The target was a zinc finger CGNR domain-containing protein from Actinomycetes.

Target sequence: MPDLDRADLLLDLLNSAPVVGAGAGAGVDDLLDTDARAREWARSRGGAGTPVEAAHLRAARGVLQEVVRDRRPAADLQPFVDGVTWRPEIGAAGLRLYRHTGAAGDADRLLAVAAVLAWGALAERMPGRLRPCANGECHLFLLDRSRANTARWCSMRSCGNRMKARRHHARETPGTTGSGTP

Starting minibinder sequence: GKDVTIWIVIYKGKDSPDVTIPVSIRDEKSQLFIIVVDGNKLIVLVNSKKVFEKTGSPEEIKKLAKKVLKKILKEATKGASDVKLENVRISQ

Folding the sequences together gives this model.
């Protein structure tokens, strides 16, 4: 029962604090920075829109971002999905796997659970495809669904073209392209 | 000791940004602590399970949330011999 159809929810969550503006005027536009914004963000994606749900989403975002950046072990995601089970149901349309998140009143964690499970499904079925944008100043993440699996930027329109322009300028600047490795 | 990741999220009300305090404490397993302050209500969750709820004045709730935070940090570091409190910001 992989949850790959919620990969867009996962990406939306990972990318909910983009850098906006240009140059010295750039800043972070955190779509979850206020209660009202976070609750509306959740409601527009099928959530309950409660303060507890918003707290779960912010916490899951933080851990997920660090896990995808290889700064935290994936095991740090476990508390978000503790108690989740699946139950098979047979009906007129065939087999359906019904997800259970535990006791009644757990509606507040459903979106965060879905995002974490989508990460797990991607890690299992599409390893290496979810990665941070190669632009170190960009806060966005990408999911590379292409056959080549070589995309480095969140999009070519934003970071791809900008980083290509920077590489041209850096190659023309003495001493910036030495043979050193990290 | 072992690293323990503690995610503490403090919701300061409807019009205030929440505060997320990720705490790395080397221990057995990762823990998730969420503290929600929603107007005159305090809700505390441990590993996504609600373990405490209190209603009171905003001043009482703010004080109680600080006490809960301190207790969580004390319990999370209990028995640890070499605790790293990296990325911990405790603000007024």
């Amino acid at each position: 029962m992989p949850d790959l159809d919620r990969a867009d929810l996962l990406l939306d969550l990972l990318n909910s604090a983009p850098v906006v503006g240009a140059g010295a005027g750039a800043g972070v536009d955190d779509l979850l920075d206020t209660d009202a914004r976070a609750r509306e963000w959740a409601r527009s994606r099928g959530g309950a829109g409660t303060p507890v749900e918003a707290a779960h989403l912010r916490a899951a975002r933080g851990v997920l971002q660090e896990v995808v950046r290889d700064r935290r072990p994936a095991a740090d995601l476990q508390p978000f999905v503790d108690g989740v089970t699946w139950r098979p149901e047979i009906g007129a349309a065939g087999l359906r796997l019904y997800r259970h998140t535990g006791a009644a009143g757990d509606a507040d964690r459903l979106l965060a659970v879905a995002a974490v499970l989508a990460w797990g499904a991607l890690a299992e079925r599409m390893p290496g495809r979810l990665r941070p944008c190669a632009n170190g100043e960009c806060h966005l993440f990408l999911l590379d669904r292409s056959r080549a699996n070589t995309a480095r930027w969140c999009s070519m329109r934003s970071c791809g073209n900008r980083m290509k322009a920077r590489r041209h300028h850096a190659r023309e600047t003495p001493g910036t392209t030495g043979s050193g490795t990290p | 000791g072992k690293d323990v990741t503690i995610w503490i999220v403090i919701y300061k009300g409807k019009d205030s940004p929440d505060v997320t305090i990720p705490v790395s404490i080397r221990d057995e397993k990762s823990q998730l602590f969420i503290i929600v302050v929603d107007g005159n209500k305090l809700i505390v969750l441990v590993n996504s399970k609600k373990v405490f709820e209190k209603t009171g004045s905003p001043e009482e709730i703010k004080k109680l949330a600080k006490k809960v935070l301190k207790k969580i940090l004390k319990e999370a570091t209990k028995g640890a011999s070499d605790v790293k409190l990296e990325n911990v910001r405790i603000s007024q």

All structures and binding effects described here were computed, not measured.

With the starting design as the template, L32A made predicted binding much weaker. The binder's Leu32, in strand 3, had packed against Pro79 and Phe80 on a target helix. With alanine there, the binder could not be placed with confidence. A methyl group probably reached too little of this hydrophobic patch.

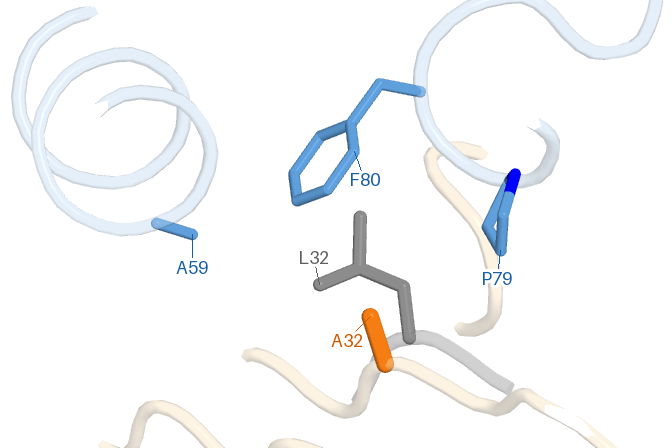
L32A beside the target's Ala59, Pro79 and Phe80, with the old side chain in gray, the new one in orange and target residues in blue. In every panel, a dashed line is a polar contact in that particular model; some don't hold up in repeat predictions, and the text doesn't count them.

The Y11K variant was predicted to bind worse. In strand 1 of the binder, Tyr11 had hydrogen-bonded to the target's Asp35 and lain against Asp35, Pro51 and Arg58. The lysine variant had no reliable pose, so its contacts were unknown. A flexible, positive chain may have been a poor substitute for a flat ring next to an arginine.

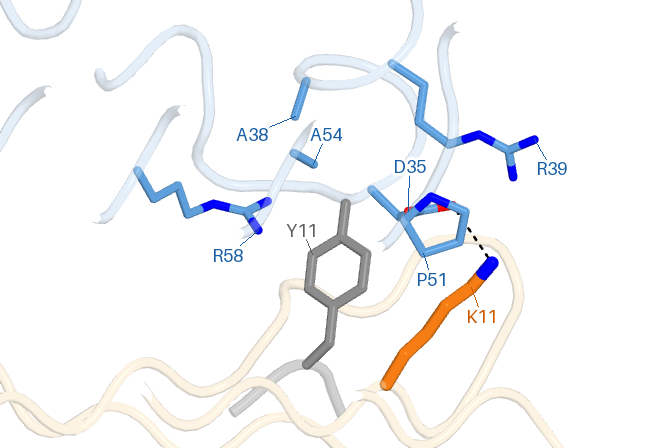
Y11K with the target's Asp35, Pro51 and Arg58 among the surrounding residues.

V19Y, in strand 2, gave much stronger predicted binding and became the template. Neither valine nor tyrosine made a steady contact with the target, but the pose shifted. The binder's Thr20 now packed against the target's Ala55 and hydrogen-bonded to Arg58, while binder Pro22 met Ala59. Binder Asp18 lost its packing and salt bridge with Arg58, and binder Ser48 lost its hydrogen bond to His56. The benefit seemed indirect, perhaps arising from a change in how strand 2 was presented.

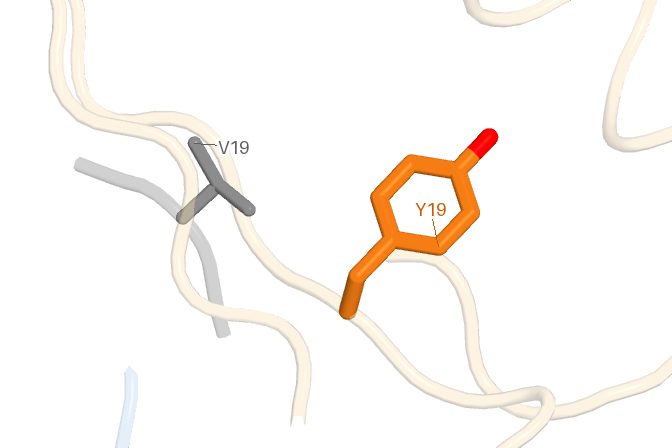
V19Y with the old binder superimposed on the new pose and no target residue near enough to draw.

Predicted binding was much weaker after T20D. The aspartate kept neither the threonine's packing on the target's Ala55 nor its hydrogen bond to Arg58, and it found no steady partner of its own. The pose moved, restoring the bond from binder Ser48 to His56 but separating binder Tyr11 from Arg58 and binder Arg26 from Pro73. Although an arginine was available nearby, the snug site against Ala55 apparently suited a small, neutral side chain better.

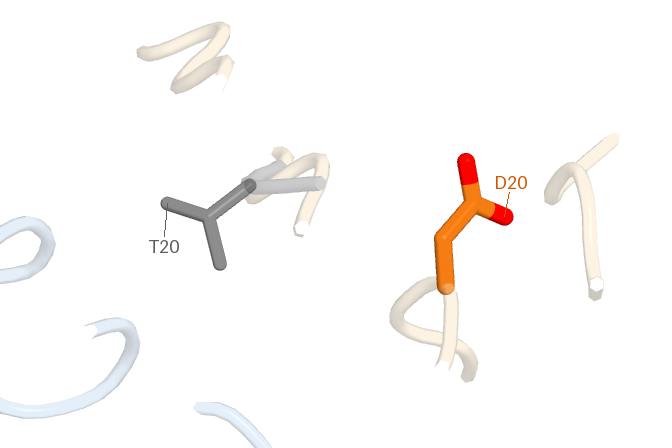
T20D with the old binder overlaid on the new pose and no target residue within drawing range.

With G13S, the binder was predicted to bind far worse. Gly13, in a binder loop, had only grazed the target's Asp33 and Thr34, and serine made no lasting contact. In the shifted pose, binder Ser48 bonded to His56 again, but binder Thr20 and Pro22 left Ala55 and Ala59, and binder Arg26 lost its salt bridge to Asp76. Glycine can adopt backbone angles that are difficult for other residues, and the loop may have depended on this.

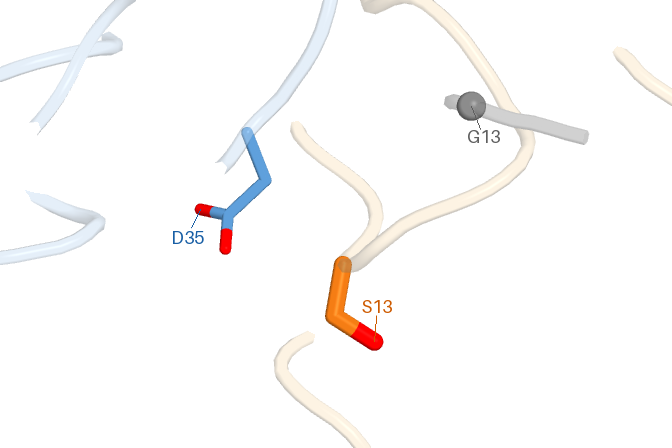
G13S near the target's Asp35, with the old binder superimposed on the new pose.

E60K made predicted binding stronger and was carried forward with V19Y. Position 60 lay in the binder's helix, where neither glutamate nor lysine touched the target steadily. The contacts did not explain the gain, though reversing the charge could have affected long-range electrostatics or the binder's own stability.

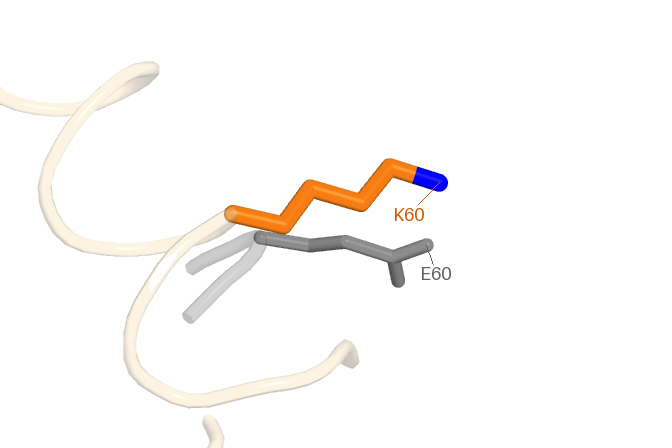
E60K, with no target residue close enough to be shown.

The S48G mutation left predicted binding much weaker. From a binder loop, Ser48 had hydrogen-bonded to the backbone of the target's Pro79 and rested against Arg109. Glycine merely brushed His56, Asp106 and Arg109. The pose changed, bringing binder Val36 onto Val52 but pulling binder Trp7, Tyr11 and Thr20 away from Arg72, Arg58 and Ala55, respectively. The small hydroxyl side chain had probably helped fix this edge of the interface.

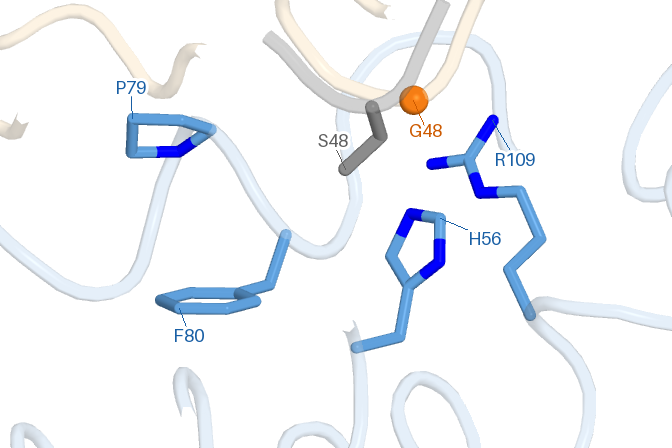
S48G with the target's His56, Pro79, Phe80 and Arg109.

The P22L variant was predicted to bind better, and it replaced the template. In strand 2, proline had touched only the target's Ala59, whereas leucine reached Arg58 as well. Binder Tyr11 gained packing on Asp33 and a hydrogen bond to Arg61, and binder Leu32 gained contact with Ala59. In exchange, binder Thr20 lost its bond to Arg58, and binder Ile34 and Leu45 left Ala59 and His56, respectively. Leucine plausibly fitted the alanine and the arginine's nonpolar stem well, and it also supplied the backbone NH that proline lacks in a strand.

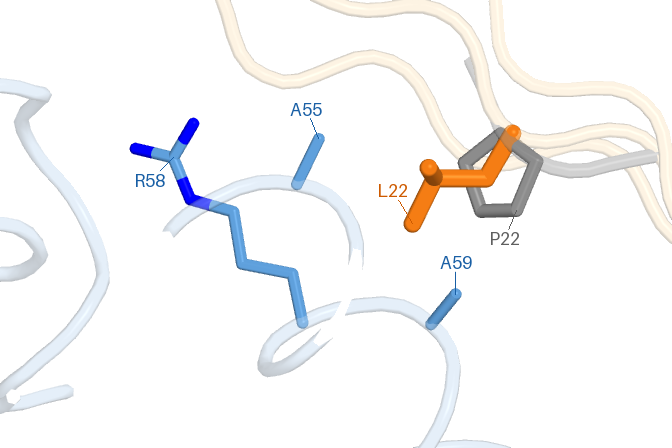
P22L against the target's Ala55, Arg58 and Ala59.

T20Y was predicted to bind much worse. The binder's Thr20 had by then been packing only on the target's Ala55. Tyrosine kept that contact, extended to Pro51 and Arg58, and hydrogen-bonded to Asp35 and the Pro51 backbone. However, binder Tyr11 lost its hold on Asp33 and Arg61. The new contacts apparently did not make up for disturbing that neighbor, and both replacements at position 20 pointed to a preference for something compact and uncharged.

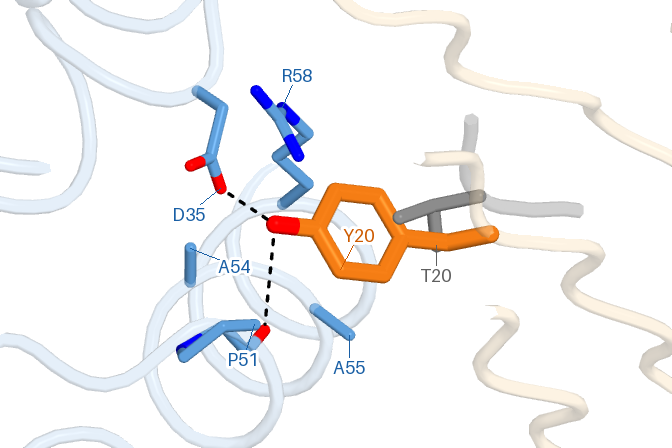
T20Y among the target's Asp35, Pro51, Ala55 and Arg58.

Y11N brought much weaker predicted binding. The binder's tyrosine had packed on the target's Asp33 and Arg58 while hydrogen-bonding to Arg61, and asparagine retained only the Arg58 contact. Binder Leu22 and Leu32 also came away from Arg58 and Ala59, respectively, although binder Leu45 returned to His56. An amide can form hydrogen bonds, but this one probably lacked the reach and broad surface of the ring.

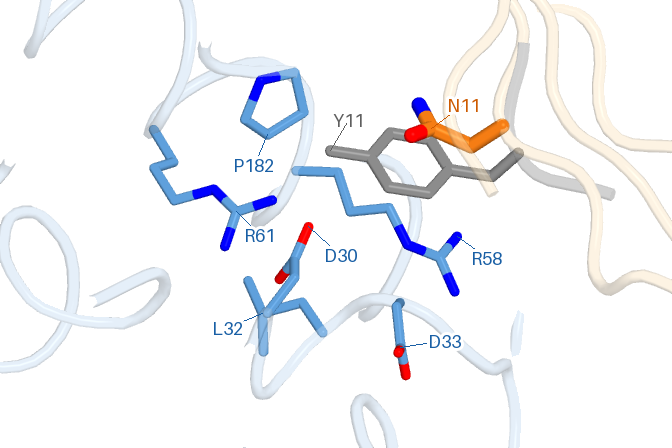
Y11N with nearby target residues including Asp33, Arg58 and Arg61.

Predicted binding was essentially unchanged by S30T, and the template kept its serine. At this position in binder strand 3, both residues hydrogen-bonded to the target's Asp76 and packed against Asp76 and Pro79. Binder Arg26 also came close to the like-charged Arg72 of the target. With the hydroxyl preserved, the extra methyl group seemed to be tolerated without adding anything.

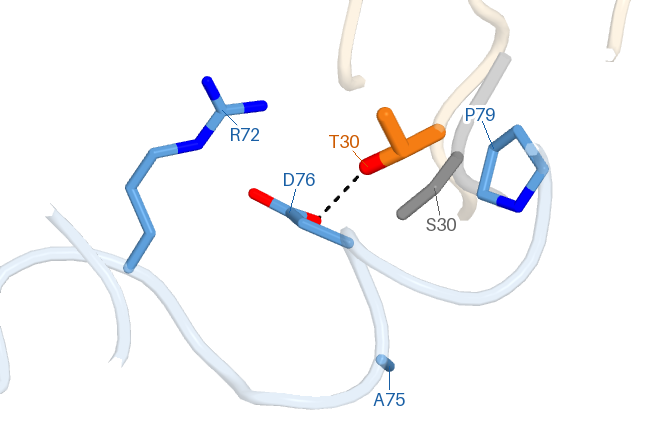
S30T alongside the target's Arg72, Ala75, Asp76 and Pro79.

The S91A variant was predicted to bind about as well as the template and was not retained. Ser91, in strand 7 near the binder's C-terminus, had made only glancing contact with the target's loop residues Asp30 and Asp33. Alanine made no steady contact, suggesting that this peripheral hydroxyl had contributed little.

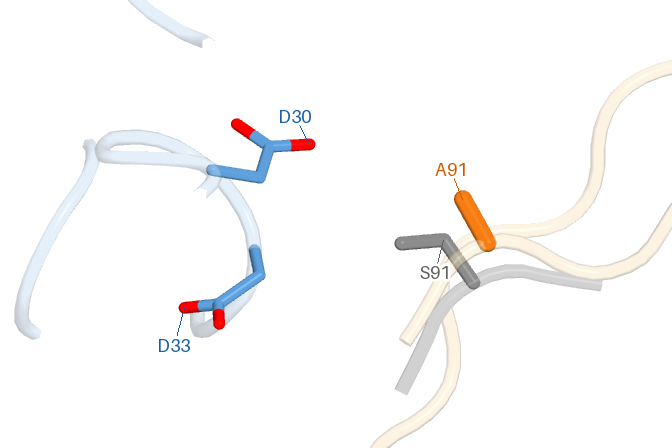
S91A near the target's Asp30 and Asp33.

For L22Y, predicted binding was weaker. Tyrosine stayed on the target's Ala59 and hydrogen-bonded to the Ala55 backbone, but it gave up leucine's packing on Arg58. Binder Tyr11 traded its bond to Arg61 for bonds to the target's Asp30 and to the backbone of target Leu32 and Asp33. The binder's own Thr20 and Leu32 lost contact with Ala55 and Ala59, respectively. Of the residues tried at position 22, leucine appeared to fit best, reaching farther than proline without the bulk of an aromatic ring.

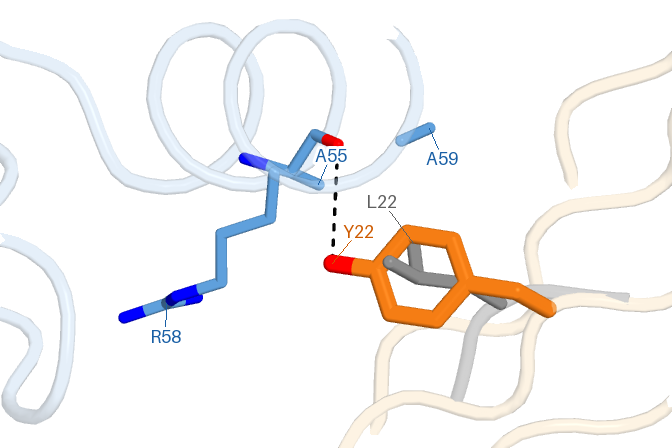
L22Y next to the target's Ala55, Arg58 and Ala59.

With S30H, the design was predicted to bind worse. Histidine still packed on the target's Asp76 and Pro79, but its hydrogen bond went to the Asp76 backbone, whereas serine's had gone to the side chain. The binder's Leu32 also lost contact with Pro79. Since threonine had been tolerated, the site seemed to favor a small hydroxyl residue that left room for the nearby leucine.

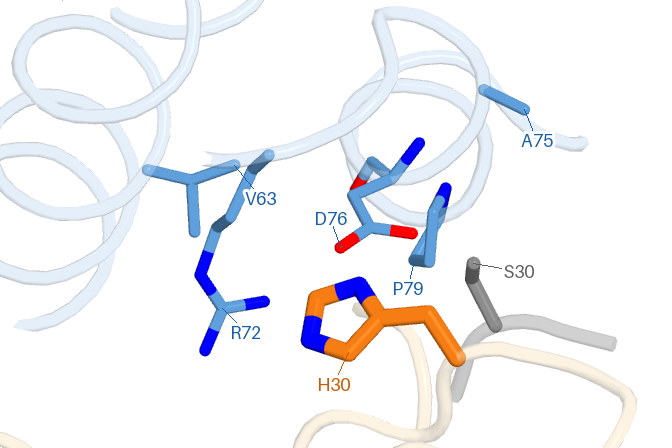
S30H with target residues including Arg72, Asp76 and Pro79.

The S48W variant showed far weaker predicted binding. Tryptophan remained against the target's Arg109, packed on Asp82 and hydrogen-bonded to that residue's backbone. Serine's bond to the Pro79 backbone was gone, as was the packing of binder Thr20 on Ala55. Glycine and tryptophan had both forfeited these same interactions, which suggested that serine's precise fit mattered more than the amount of surface offered.

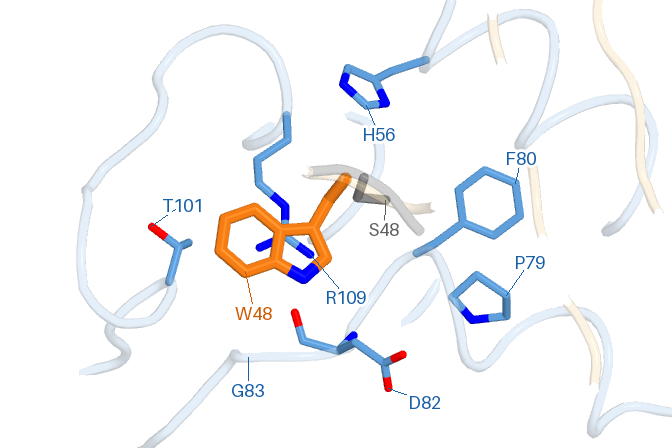
S48W surrounded by target residues including Pro79, Asp82 and Arg109.

D18N made no appreciable difference to predicted binding, so the template stood. Asp18, in a binder loop, had sat close to the target's Asp35, a pairing of two negative charges. Asparagine removed the binder's charge there and only skimmed Asp35. The repulsion had presumably been mild, perhaps because water screened it.

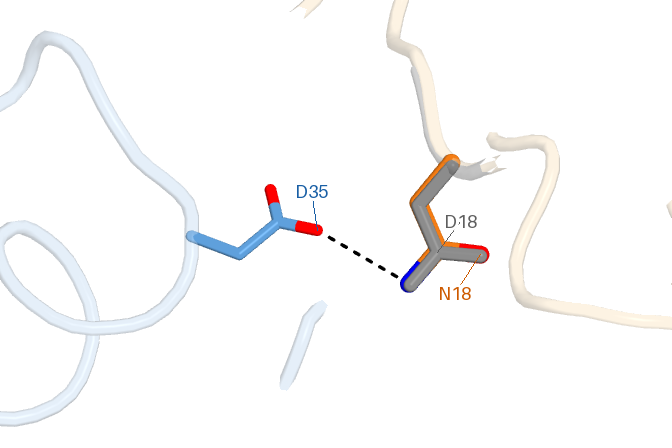
D18N beside the target's Asp35.

Predicted binding became much weaker with Y11D. Aspartate lost the tyrosine's contacts with the target's Asp33 and Arg61 and scarcely reached Arg58. Binder Thr20 and Leu22 slipped off Ala55 and Arg58, respectively, while binder Asp18 moved away from Asp35. Positive, neutral and negative replacements had now all fared worse at position 11, so the tyrosine's shape and reach probably counted for more than charge.

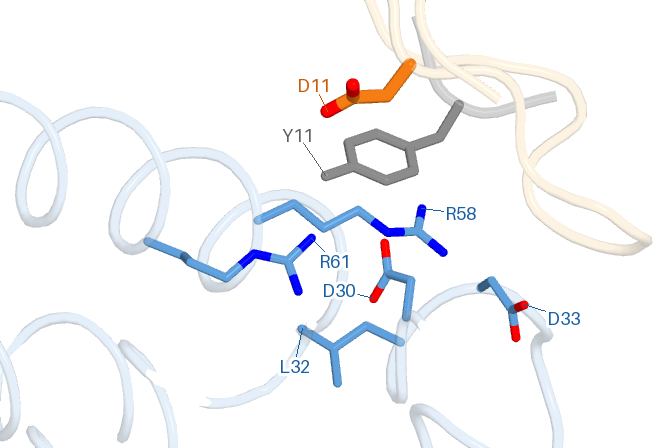
Y11D with the target's Asp30, Leu32, Asp33, Arg58 and Arg61.

The R26Y variant was predicted to bind worse than the template. Arg26, in binder strand 2, had packed on the target's Pro73 and formed a salt bridge with Asp76. Tyrosine lay against Arg72 and Asp76 but could not supply a charge pair. Binder Ser24 also lost its hydrogen bond to Arg72, and binder Leu32 left Pro79. Aromatic packing seemed an inadequate replacement for a positive charge beside this aspartate.

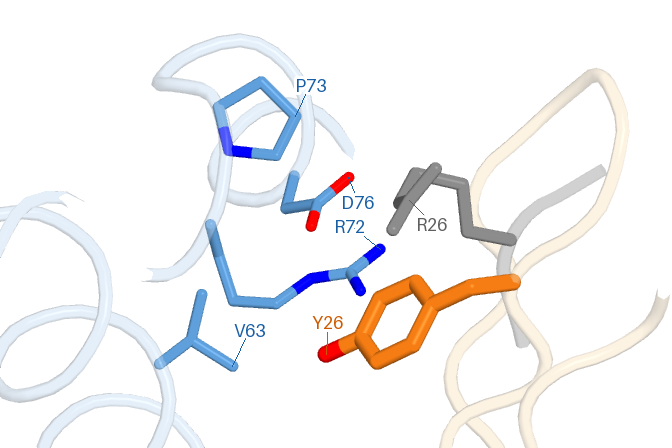
R26Y with the target's Val63, Arg72, Pro73 and Asp76.

The best design combined V19Y, P22L and E60K. It was predicted to bind much better than the starting design, and its interface was modelled with confidence.

Final sequence: GKDVTIWIVIYKGKDSPDYTILVSIRDEKSQLFIIVVDGNKLIVLVNSKKVFEKTGSPEKIKKLAKKVLKKILKEATKGASDVKLENVRISQ

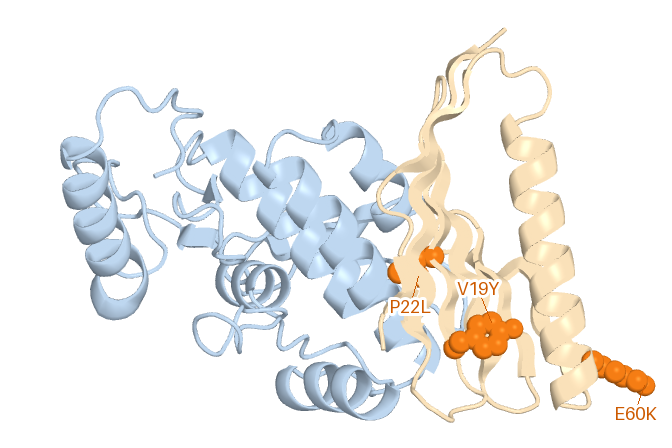
The whole final complex, with the target in pale blue, the binder in pale orange and the side chains that differ from the start as orange spheres.

Overall, the predictions favored a binder that laid its strands across the target's helices, with a nonpolar center and well-placed polar groups around it. The center called for leucine at binder position 32, against the target's Ala59, Pro79 and Phe80, and leucine at 22, against Arg58 and Ala59. Binder Ile34 covered Ala55 and His56, and binder Ile43 and Leu45 covered Val52, though these positions were not varied.

Around that center, the preferred binder residues were tyrosine at 11 to span the target's Asp33, Arg58 and Arg61, and a compact threonine at 20 against Ala55. Target Asp76 was best met by arginine at 26 and serine or threonine at 30, and the Pro79 backbone by serine at 48. With little or no direct contact, glycine at 13, tyrosine at 19 and lysine at 60 were also favored.

The changes to avoid, by these predictions, were shrinking the binder's Leu32, replacing the ring of Tyr11, removing the charge of Arg26, putting aspartate at 20, giving Gly13 a side chain or taking away that of Ser48. Bulky rings at 20, 22, 30 and 48 were also disfavored, because even where they formed new hydrogen bonds, neighboring contacts were lost and predicted binding was weaker.